# Side-chain requirements of a minibinder against a biotin attachment protein

The binder covered a surface of the biotin attachment protein made up of β-strands and their adjoining loops, where aliphatic side chains lay among polar and charged ones. The binder itself was a three-helix protein of 73 residues.

Target sequence: MIIDVTVPKWGLTMKDAQIIKWLKNEGDLVEKDEPIAEAASEKITNVINSPVKGKVVKILVQEGETVPVGTVVAQIESE

Starting binder sequence: SAARRRYREMREMMARLLERNRGVPEGIANAYRVALRIADRNERAPGLSADDRAMFRRQREEMERELARLEAQ

Co-folded model of the target and the binder:
């Protein structure tokens, strides 16, 4: 089962986020709620977590790119 | 060991988050909340040695103290 990872809203006025650093690569195993990317919006840098336990199968947004809240940035194959 | 690797990875991530949020109190507090959740999960992992569990407990307690200090202001 493939699960989308989206940019969450952690700030009330947040509209987009820049991907700063990927903490995982395609093929890596992840746990539910494990950080997989560091991302910045306005003045705050936070993490994007995996919503499920599984394997990272696709990274869709490159480091340095800014994308809107709700954009699919990665896909996890659920175990 | 996998436990010691997770400990180092969390500390490295925390250092980056604190640096990137320098001068931004909400961002600093969020960094500690992230670290606290990771430390708690790591402490609860099955199969840890007593030494590794104590290592994660100390990390969690440190994050709790720092977050409490920040929120008392």
């Amino acid at each position: 089962m493939i699960i989308d990872v989206t940019v969450p809203k952690w700030g009330l006025t947040m509209k987009d986020a820049q991907i700063i650093k990927w903490l995982k690569n395609e093929g890596d195993l992840v746990e539910k709620d494990e950080p997989i990317a560091e991302a910045a919006s306005e003045k705050i840098t936070n993490v994007i977590n995996s919503p499920v336990k599984g394997k990272v199968v696709k990274i869709l947004v490159q480091e340095g790119e800014t994308v809107p809240v709700g954009t699919v940035v990665a896909q996890i194959e659920s175990e | 060991s996998a436990a010691r690797r997770r400990y180092r990875e969390m500390r490295e991530m925390m250092a980056r988050l604190l640096e990137r949020n320098r001068g931004v109190p909400e961002g600093i507090a969020n960094a500690y909340r992230v670290a606290l959740r990771i430390a708690d999960r790591n402490e609860r992992a099955p199969g840890l040695s007593a030494d590794d569990r104590a290592m994660f407990r100390r990390q969690r307690e440190e994050m709790e103290r720092e977050l409490a200090r920040l929120e008392a202001q």

Initially, the binder's first helix lay against target Ile20, Lys21, Glu38, Thr45 and Val47, while its second reached target Ile44, Val47, Pro35 and Asp33. Every structure and every effect on binding reported here was computed rather than measured. Each variant was made from, and compared with, the baseline, meaning the best design up to that point. All substitutions refer to the binder.

## 1. Arg16His/Leu17Phe/Arg41Trp

In the starting binder, Arg16 lay against target Lys21 and formed a salt bridge with Glu38, Leu17 touched target Glu38, Thr45 and Val47, and Arg41 hydrogen-bonded to the backbone of target Asp33. The variant was predicted to bind far less tightly than the baseline. It could not be placed reliably on the target. A lost charge pair and added aromatic bulk were plausible causes, but their effects could not be separated.

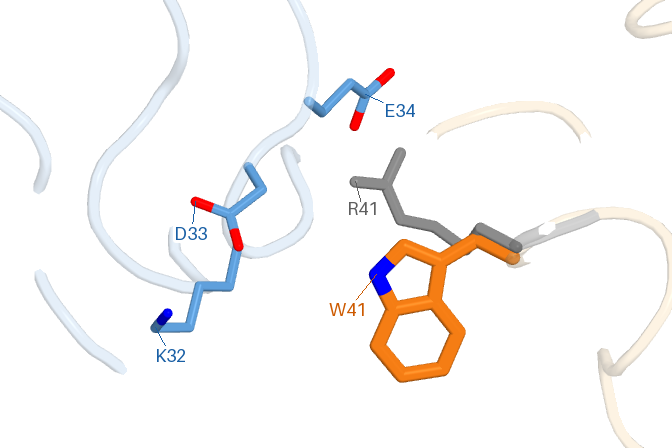
Arg41Trp near target Lys32, Asp33 and Glu34, with the variant laid onto the earlier pose; close-ups show the old side chain in gray, the new in orange and target residues in blue. Each close-up shows one of several predicted models, with close polar atoms joined by dashes; a bond that most other predictions lack is treated as absent in the text.

## 2. Met13Leu

Met13, in the binder's first helix, only grazed target Leu23, Glu38 and Val47. The binder with Met13Leu was predicted to outbind the baseline, and replaced it. Leucine packed against all three residues and target Pro35, suggesting that its branched side chain fitted this largely hydrophobic patch better than flexible methionine. Binder Leu17 also exchanged its contact with target Glu38 for one with Asn46.

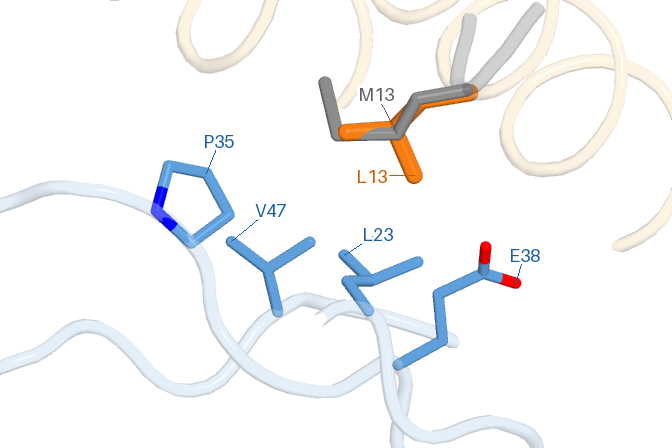
Met13Leu with target Leu23, Pro35, Glu38 and Val47.

## 3. Gly23Asp/Val24Asp/Asn42Met

In the binder's first loop, Val24 brushed target Lys43 and Ile44; neighbouring Gly23 and second-helix Asn42 made no stable target contact. For this variant, the modelled interface bound worse. Binder Asp24 formed a salt bridge with target Lys43, while binder Arg41 lost its packing against target Glu34. The new charge pair may have been outweighed by that loss or by the cost of replacing a loop glycine.

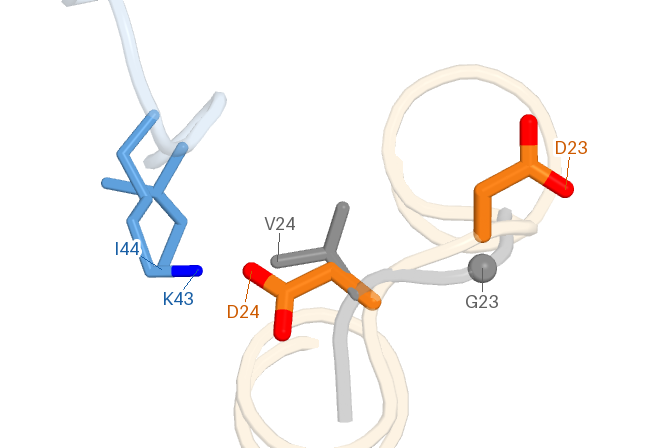
Val24Asp and Gly23Asp with target Lys43 and Ile44.

## 4. Asn21Leu

Asn21, in the binder's first helix, rested on target Thr45 and hydrogen-bonded to its backbone. The Asn21Leu variant was predicted to bind much less tightly than the baseline, and no reliable complex emerged. Leucine is similar in size to asparagine, but its side chain cannot form hydrogen bonds, so this single substitution pointed to the backbone bond as an anchor.

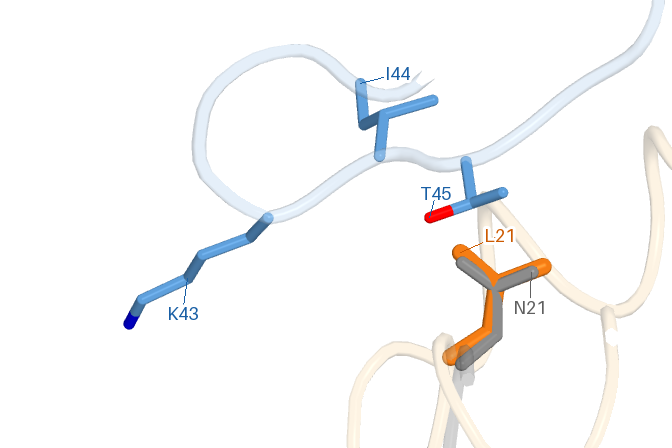
Asn21Leu with target Lys43, Ile44 and Thr45.

## 5. Glu26Asp

Glu26, in the binder's second helix, made only glancing contact with target Trp10 in the baseline. The binder with Glu26Asp underperformed the baseline in the calculation. The shorter aspartate lightly touched target Ile44 instead. Such marginal contacts did not explain the decline.

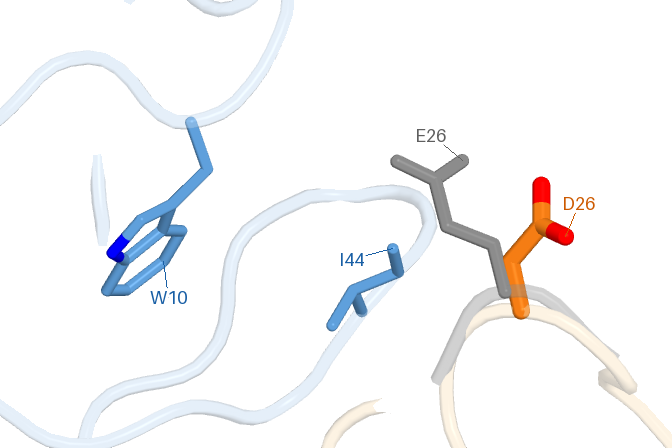
Glu26Asp with target Trp10 and Ile44.

## 6. Leu13Arg/Arg16Asn/Arg41Lys

Binder Leu13 occupied the patch around target Leu23 and Val47, Arg16 paired with target Glu38, and Arg41 contacted target Glu31, Asp33 and Glu34. For this variant, predicted binding was far worse, and the binder's position was uncertain. Placing a charge on the hydrophobic patch while removing a nearby salt bridge was probably costly, although no substitution was tested alone.

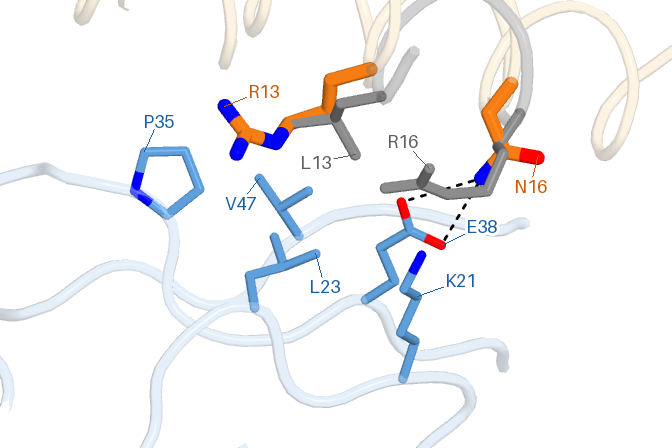
Leu13Arg and Arg16Asn with target Lys21, Leu23, Pro35, Glu38 and Val47.

## 7. Arg41Ile/Ala45Arg

Arg41, in the binder's second helix, lay against target Glu31 and Glu34 and bonded to the Asp33 backbone. Ala45, in the following binder loop, had no persistent partner. The variant was predicted to bind more tightly and became the baseline.

Binder Ile41 kept the packing against both glutamates without the hydrogen bond, and Arg45 formed salt bridges with both. Among other shifts, binder Arg20 gained a salt bridge with target Glu38. The two substitutions appeared to divide the work at the acidic loop, one covering the nonpolar stems of the glutamates and the other meeting their charges.

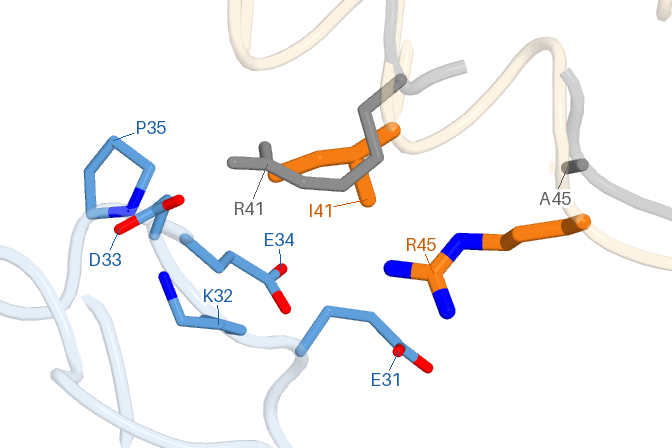
Arg41Ile and Ala45Arg with the target loop from Glu31 to Pro35.

## 8. Leu36Ile/Ile38Leu/Met63Tyr

Ile38, in the binder's second helix, rested on target Pro35; Leu36 in the same helix and Met63 in the third had no stable target contact. The binder with these substitutions was predicted to outbind the baseline, and all three were carried forward.

Binder Leu38 still rested on target Pro35, and the other two positions remained off the interface. Binder Leu13 and Arg16 regained packing on target Pro35 and Glu38, respectively, while binder Leu17 and Arg37 lost contacts. A subtle reseating of the helices was possible, but no single substitution could be credited.

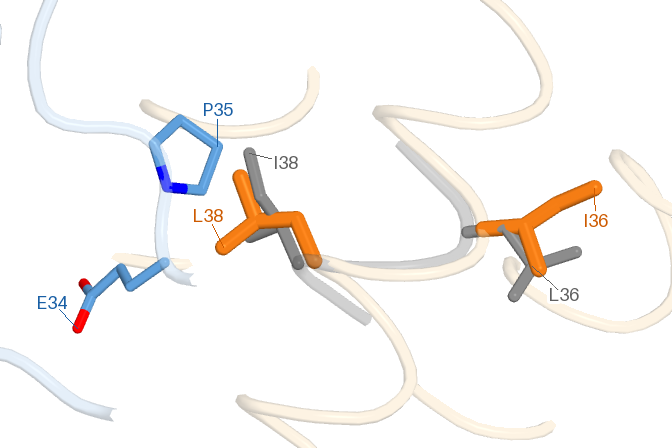
Ile38Leu and Leu36Ile with target Glu34 and Pro35.

## 9. Arg20Trp/Asn21Ser

In the binder's first helix, Arg20 lay across target Ile20 and Thr45, and Asn21 bonded to the backbone of that threonine. For this variant, the computed interface bound far worse. Tryptophan contacted target Ala40, Ile44 and Thr45 and hydrogen-bonded to the last, but serine made no lasting contact, and binder Leu38 left target Pro35. In light of Asn21Leu, loss of the asparagine seemed the likelier cause.

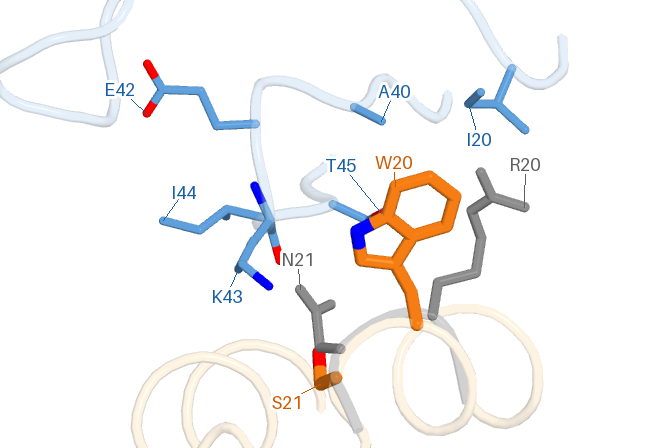
Arg20Trp and Asn21Ser with target Ile20, Ala40, Ile44 and Thr45.

## 10. Asn30Asp

Asn30, in the binder's second helix, lightly touched target Ile44 and Asn46. The Asn30Asp variant was predicted to bind about as tightly as the baseline and was not retained. Aspartate gained a hydrogen bond to target Asn46, which perhaps only repaid the cost of displacing water from the carboxylate.

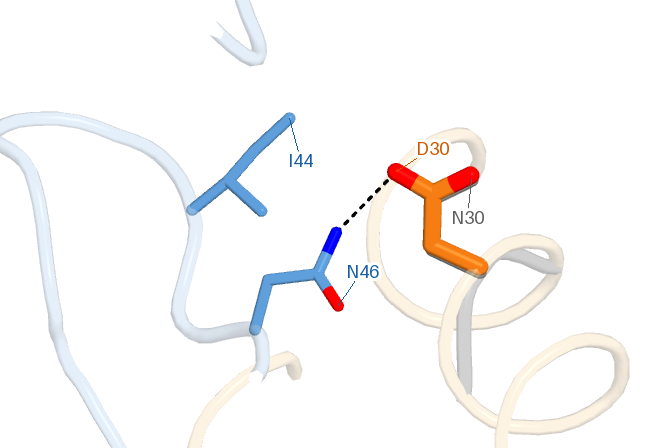
Asn30Asp with target Ile44 and Asn46.

## 11. Leu17Ile/Ile41Arg

Binder Leu17 packed against target Thr45 and Asn46, and Ile41 against target Glu31, Asp33 and Glu34. The binder with both substitutions fell far below the baseline in predicted binding. Its Ile17 touched target Glu38 instead, while the restored arginine paired with target Glu31 and bonded to the Lys32 and Asp33 backbone. However, binder Arg45 lost its salt bridge to target Glu34, and binder Leu13 lost target Leu23. The added polar contacts apparently did not compensate for the disturbance at both sites.

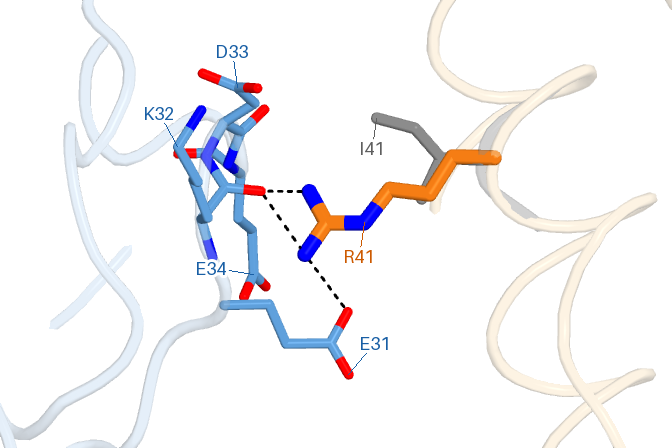
Ile41Arg with target Glu31 to Glu34, the old binder laid onto the new pose.

## 12. Val24Asn

Binder Val24 sat at the interface edge, just reaching target Lys43 and Ile44. For the Val24Asn variant, predicted binding was essentially unchanged, and the baseline stood. Asparagine bonded to the backbone of target Lys43, and binder Asn30 engaged target Ile44 and Asn46. These peripheral hydrogen bonds may have offered little advantage over bonds to water.

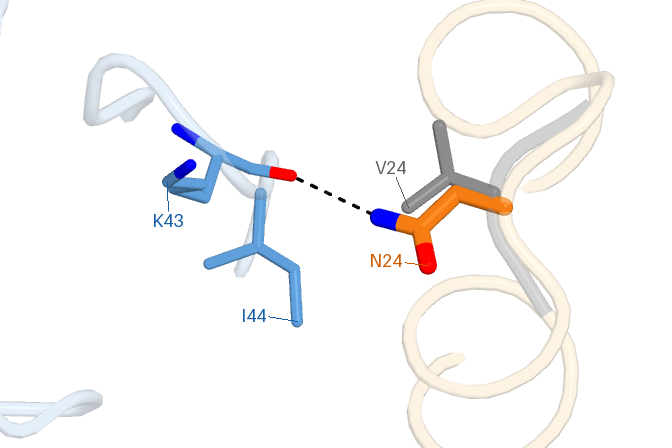
Val24Asn with target Lys43 and Ile44.

## 13. Ala29Lys

Ala29, in the binder's second helix, had no regular contact with the target. The Ala29Lys variant was predicted to bind about as tightly as the baseline and was set aside. Lysine also found no partner, consistent with a position outside the interface. A hydrogen bond between binder Asn30 and target Asn46 again appeared without evident benefit.

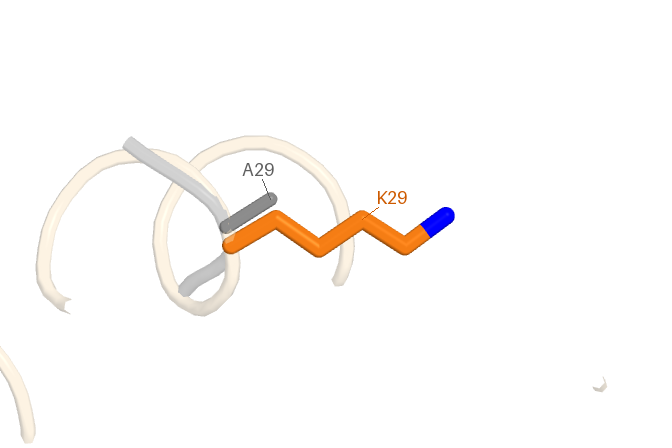
Ala29Lys, with no target residue near enough to be drawn.

## 14. Ile41His

Binder Ile41 lay against target Glu31, Asp33 and Glu34. The binder with Ile41His was predicted to underperform the baseline by a wide margin. Histidine retained only target Glu31, and the salt bridge from binder Arg45 to target Glu34 disappeared, as it had in variant 11. This suggested that an aliphatic residue at position 41 both fitted the loop and left the nearby arginine free to pair.

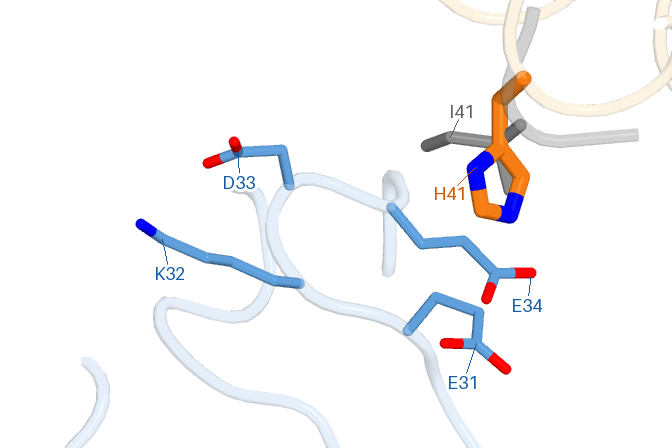
Ile41His with target Glu31, Lys32, Asp33 and Glu34.

## 15. Val24Pro

This substitution replaced the binder loop valine that skimmed target Lys43 and Ile44. For the Val24Pro variant, the modelled interface bound worse. Proline grazed only target Lys43. Although binder Asn30 and Arg37 gained contacts, binder Arg20 and Leu38 parted from target Ile20 and Pro35, respectively. Since asparagine had been tolerated here, proline's constrained backbone may have shifted the flanking helices.

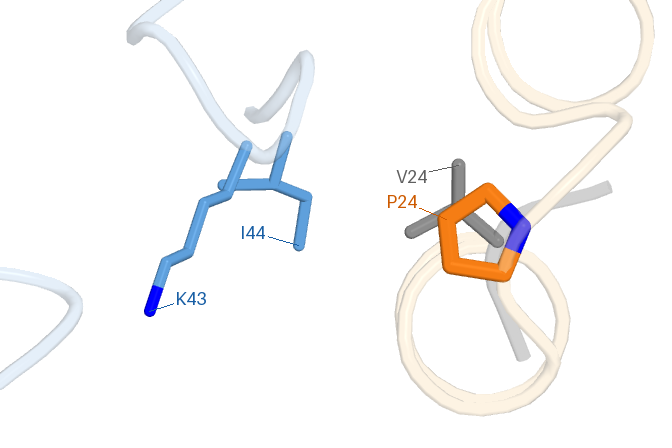
Val24Pro with target Lys43 and Ile44.

## 16. Asn21Tyr/Leu38Ile/Arg45Asn

Binder Asn21 bonded to target Thr45, Leu38 covered target Pro35, and Arg45 paired with target Glu34. The variant was predicted to bind far less tightly than the baseline and yielded no dependable binding geometry. Loss of the asparagine might have sufficed, although the salt bridge at the opposite end of the interface was also removed.

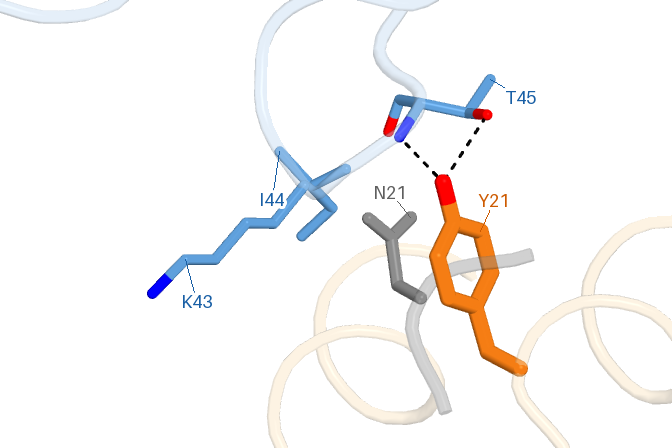
Asn21Tyr with target Lys43, Ile44 and Thr45.

## 17. Arg16Asn/Val24Trp/Val34Tyr

Binder Arg16 engaged target Lys21 and Glu38, Val24 brushed target Lys43 and Ile44, and second-helix Val34 sat on target Val47. The binder with these substitutions fell far short of the baseline in the prediction and could not be positioned with confidence. Tyrosine may have crowded target Val47, but the lost salt bridge and the bulky loop residue were also candidates.

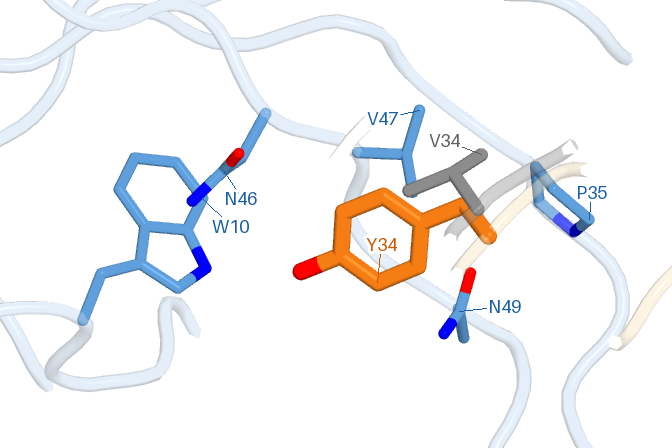
Val34Tyr with target Trp10, Pro35, Asn46, Val47 and Asn49.

## 18. Arg45Lys

Binder Arg45 formed a salt bridge from its loop to target Glu34. For the Arg45Lys variant, the interface was predicted to bind worse. Lysine held no stable contact, and binder Leu13 and Leu38 both lost target Pro35. Positive charge alone therefore seemed insufficient; arginine's longer reach and forked guanidinium group probably mattered.

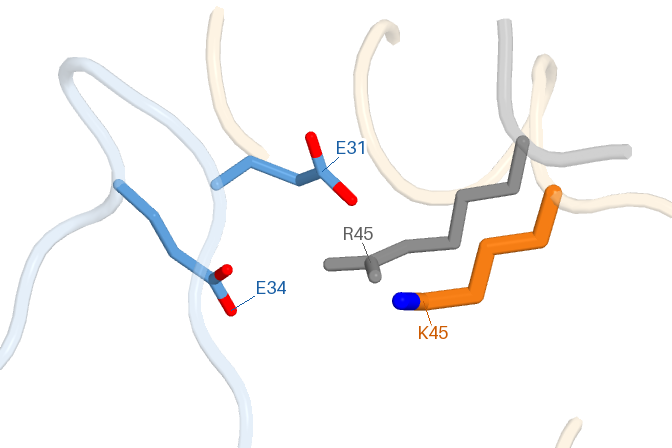
Arg45Lys with target Glu31 and Glu34.

## The resulting design and the target's preferences

Variant 8 was the best design overall, with far better predicted binding than the start and a confidently modelled interface. It carried Met13Leu/Leu36Ile/Ile38Leu/Arg41Ile/Ala45Arg/Met63Tyr.

Final binder sequence: SAARRRYREMRELMARLLERNRGVPEGIANAYRVAIRLADINERRPGLSADDRAMFRRQREEYERELARLEAQ

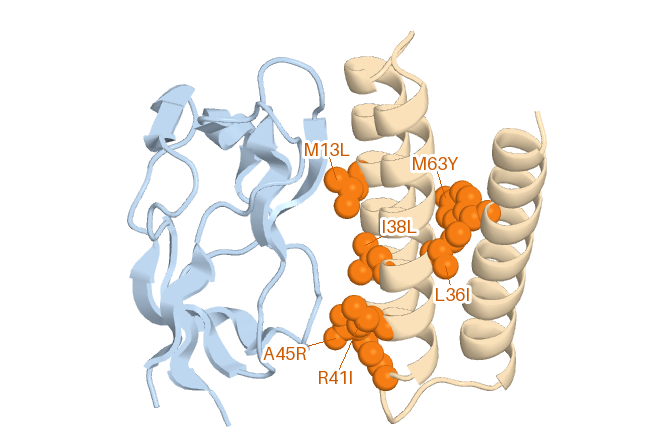
The whole final complex, with the target in pale blue, the binder in pale orange and side chains that differ from the start as orange spheres.

At the centre of the site, the predictions favored medium-sized aliphatic side chains: binder Leu13 on target Leu23, Pro35 and Val47, with Leu17 on target Thr45 and Asn46, Val34 on target Val47 and Leu38 on target Pro35. Of these, only Leu13 was supported by an isolated substitution. Binder Arg16 supplied a salt bridge to target Glu38, and Arg20 packed on target Ile20 and Thr45, although both were replaced only in combinations.

At one end, the predictions favored binder Asn21, whose amide bonded to the backbone of target Thr45; every variant lacking it fared far worse. At the other, they favored aliphatic Ile41 against the target's acidic loop, with binder Arg45 reaching target Glu34.

Added hydrogen bonds at binder positions 24 and 30 brought no predicted gain. The predictions disfavored proline at 24, aspartate at 26, histidine at 41 and lysine at 45 and, less certainly, a charge at 13 or aromatic bulk at 17 and 34. Overall, they favored a closely fitted aliphatic centre held between a backbone hydrogen bond and an arginine salt bridge.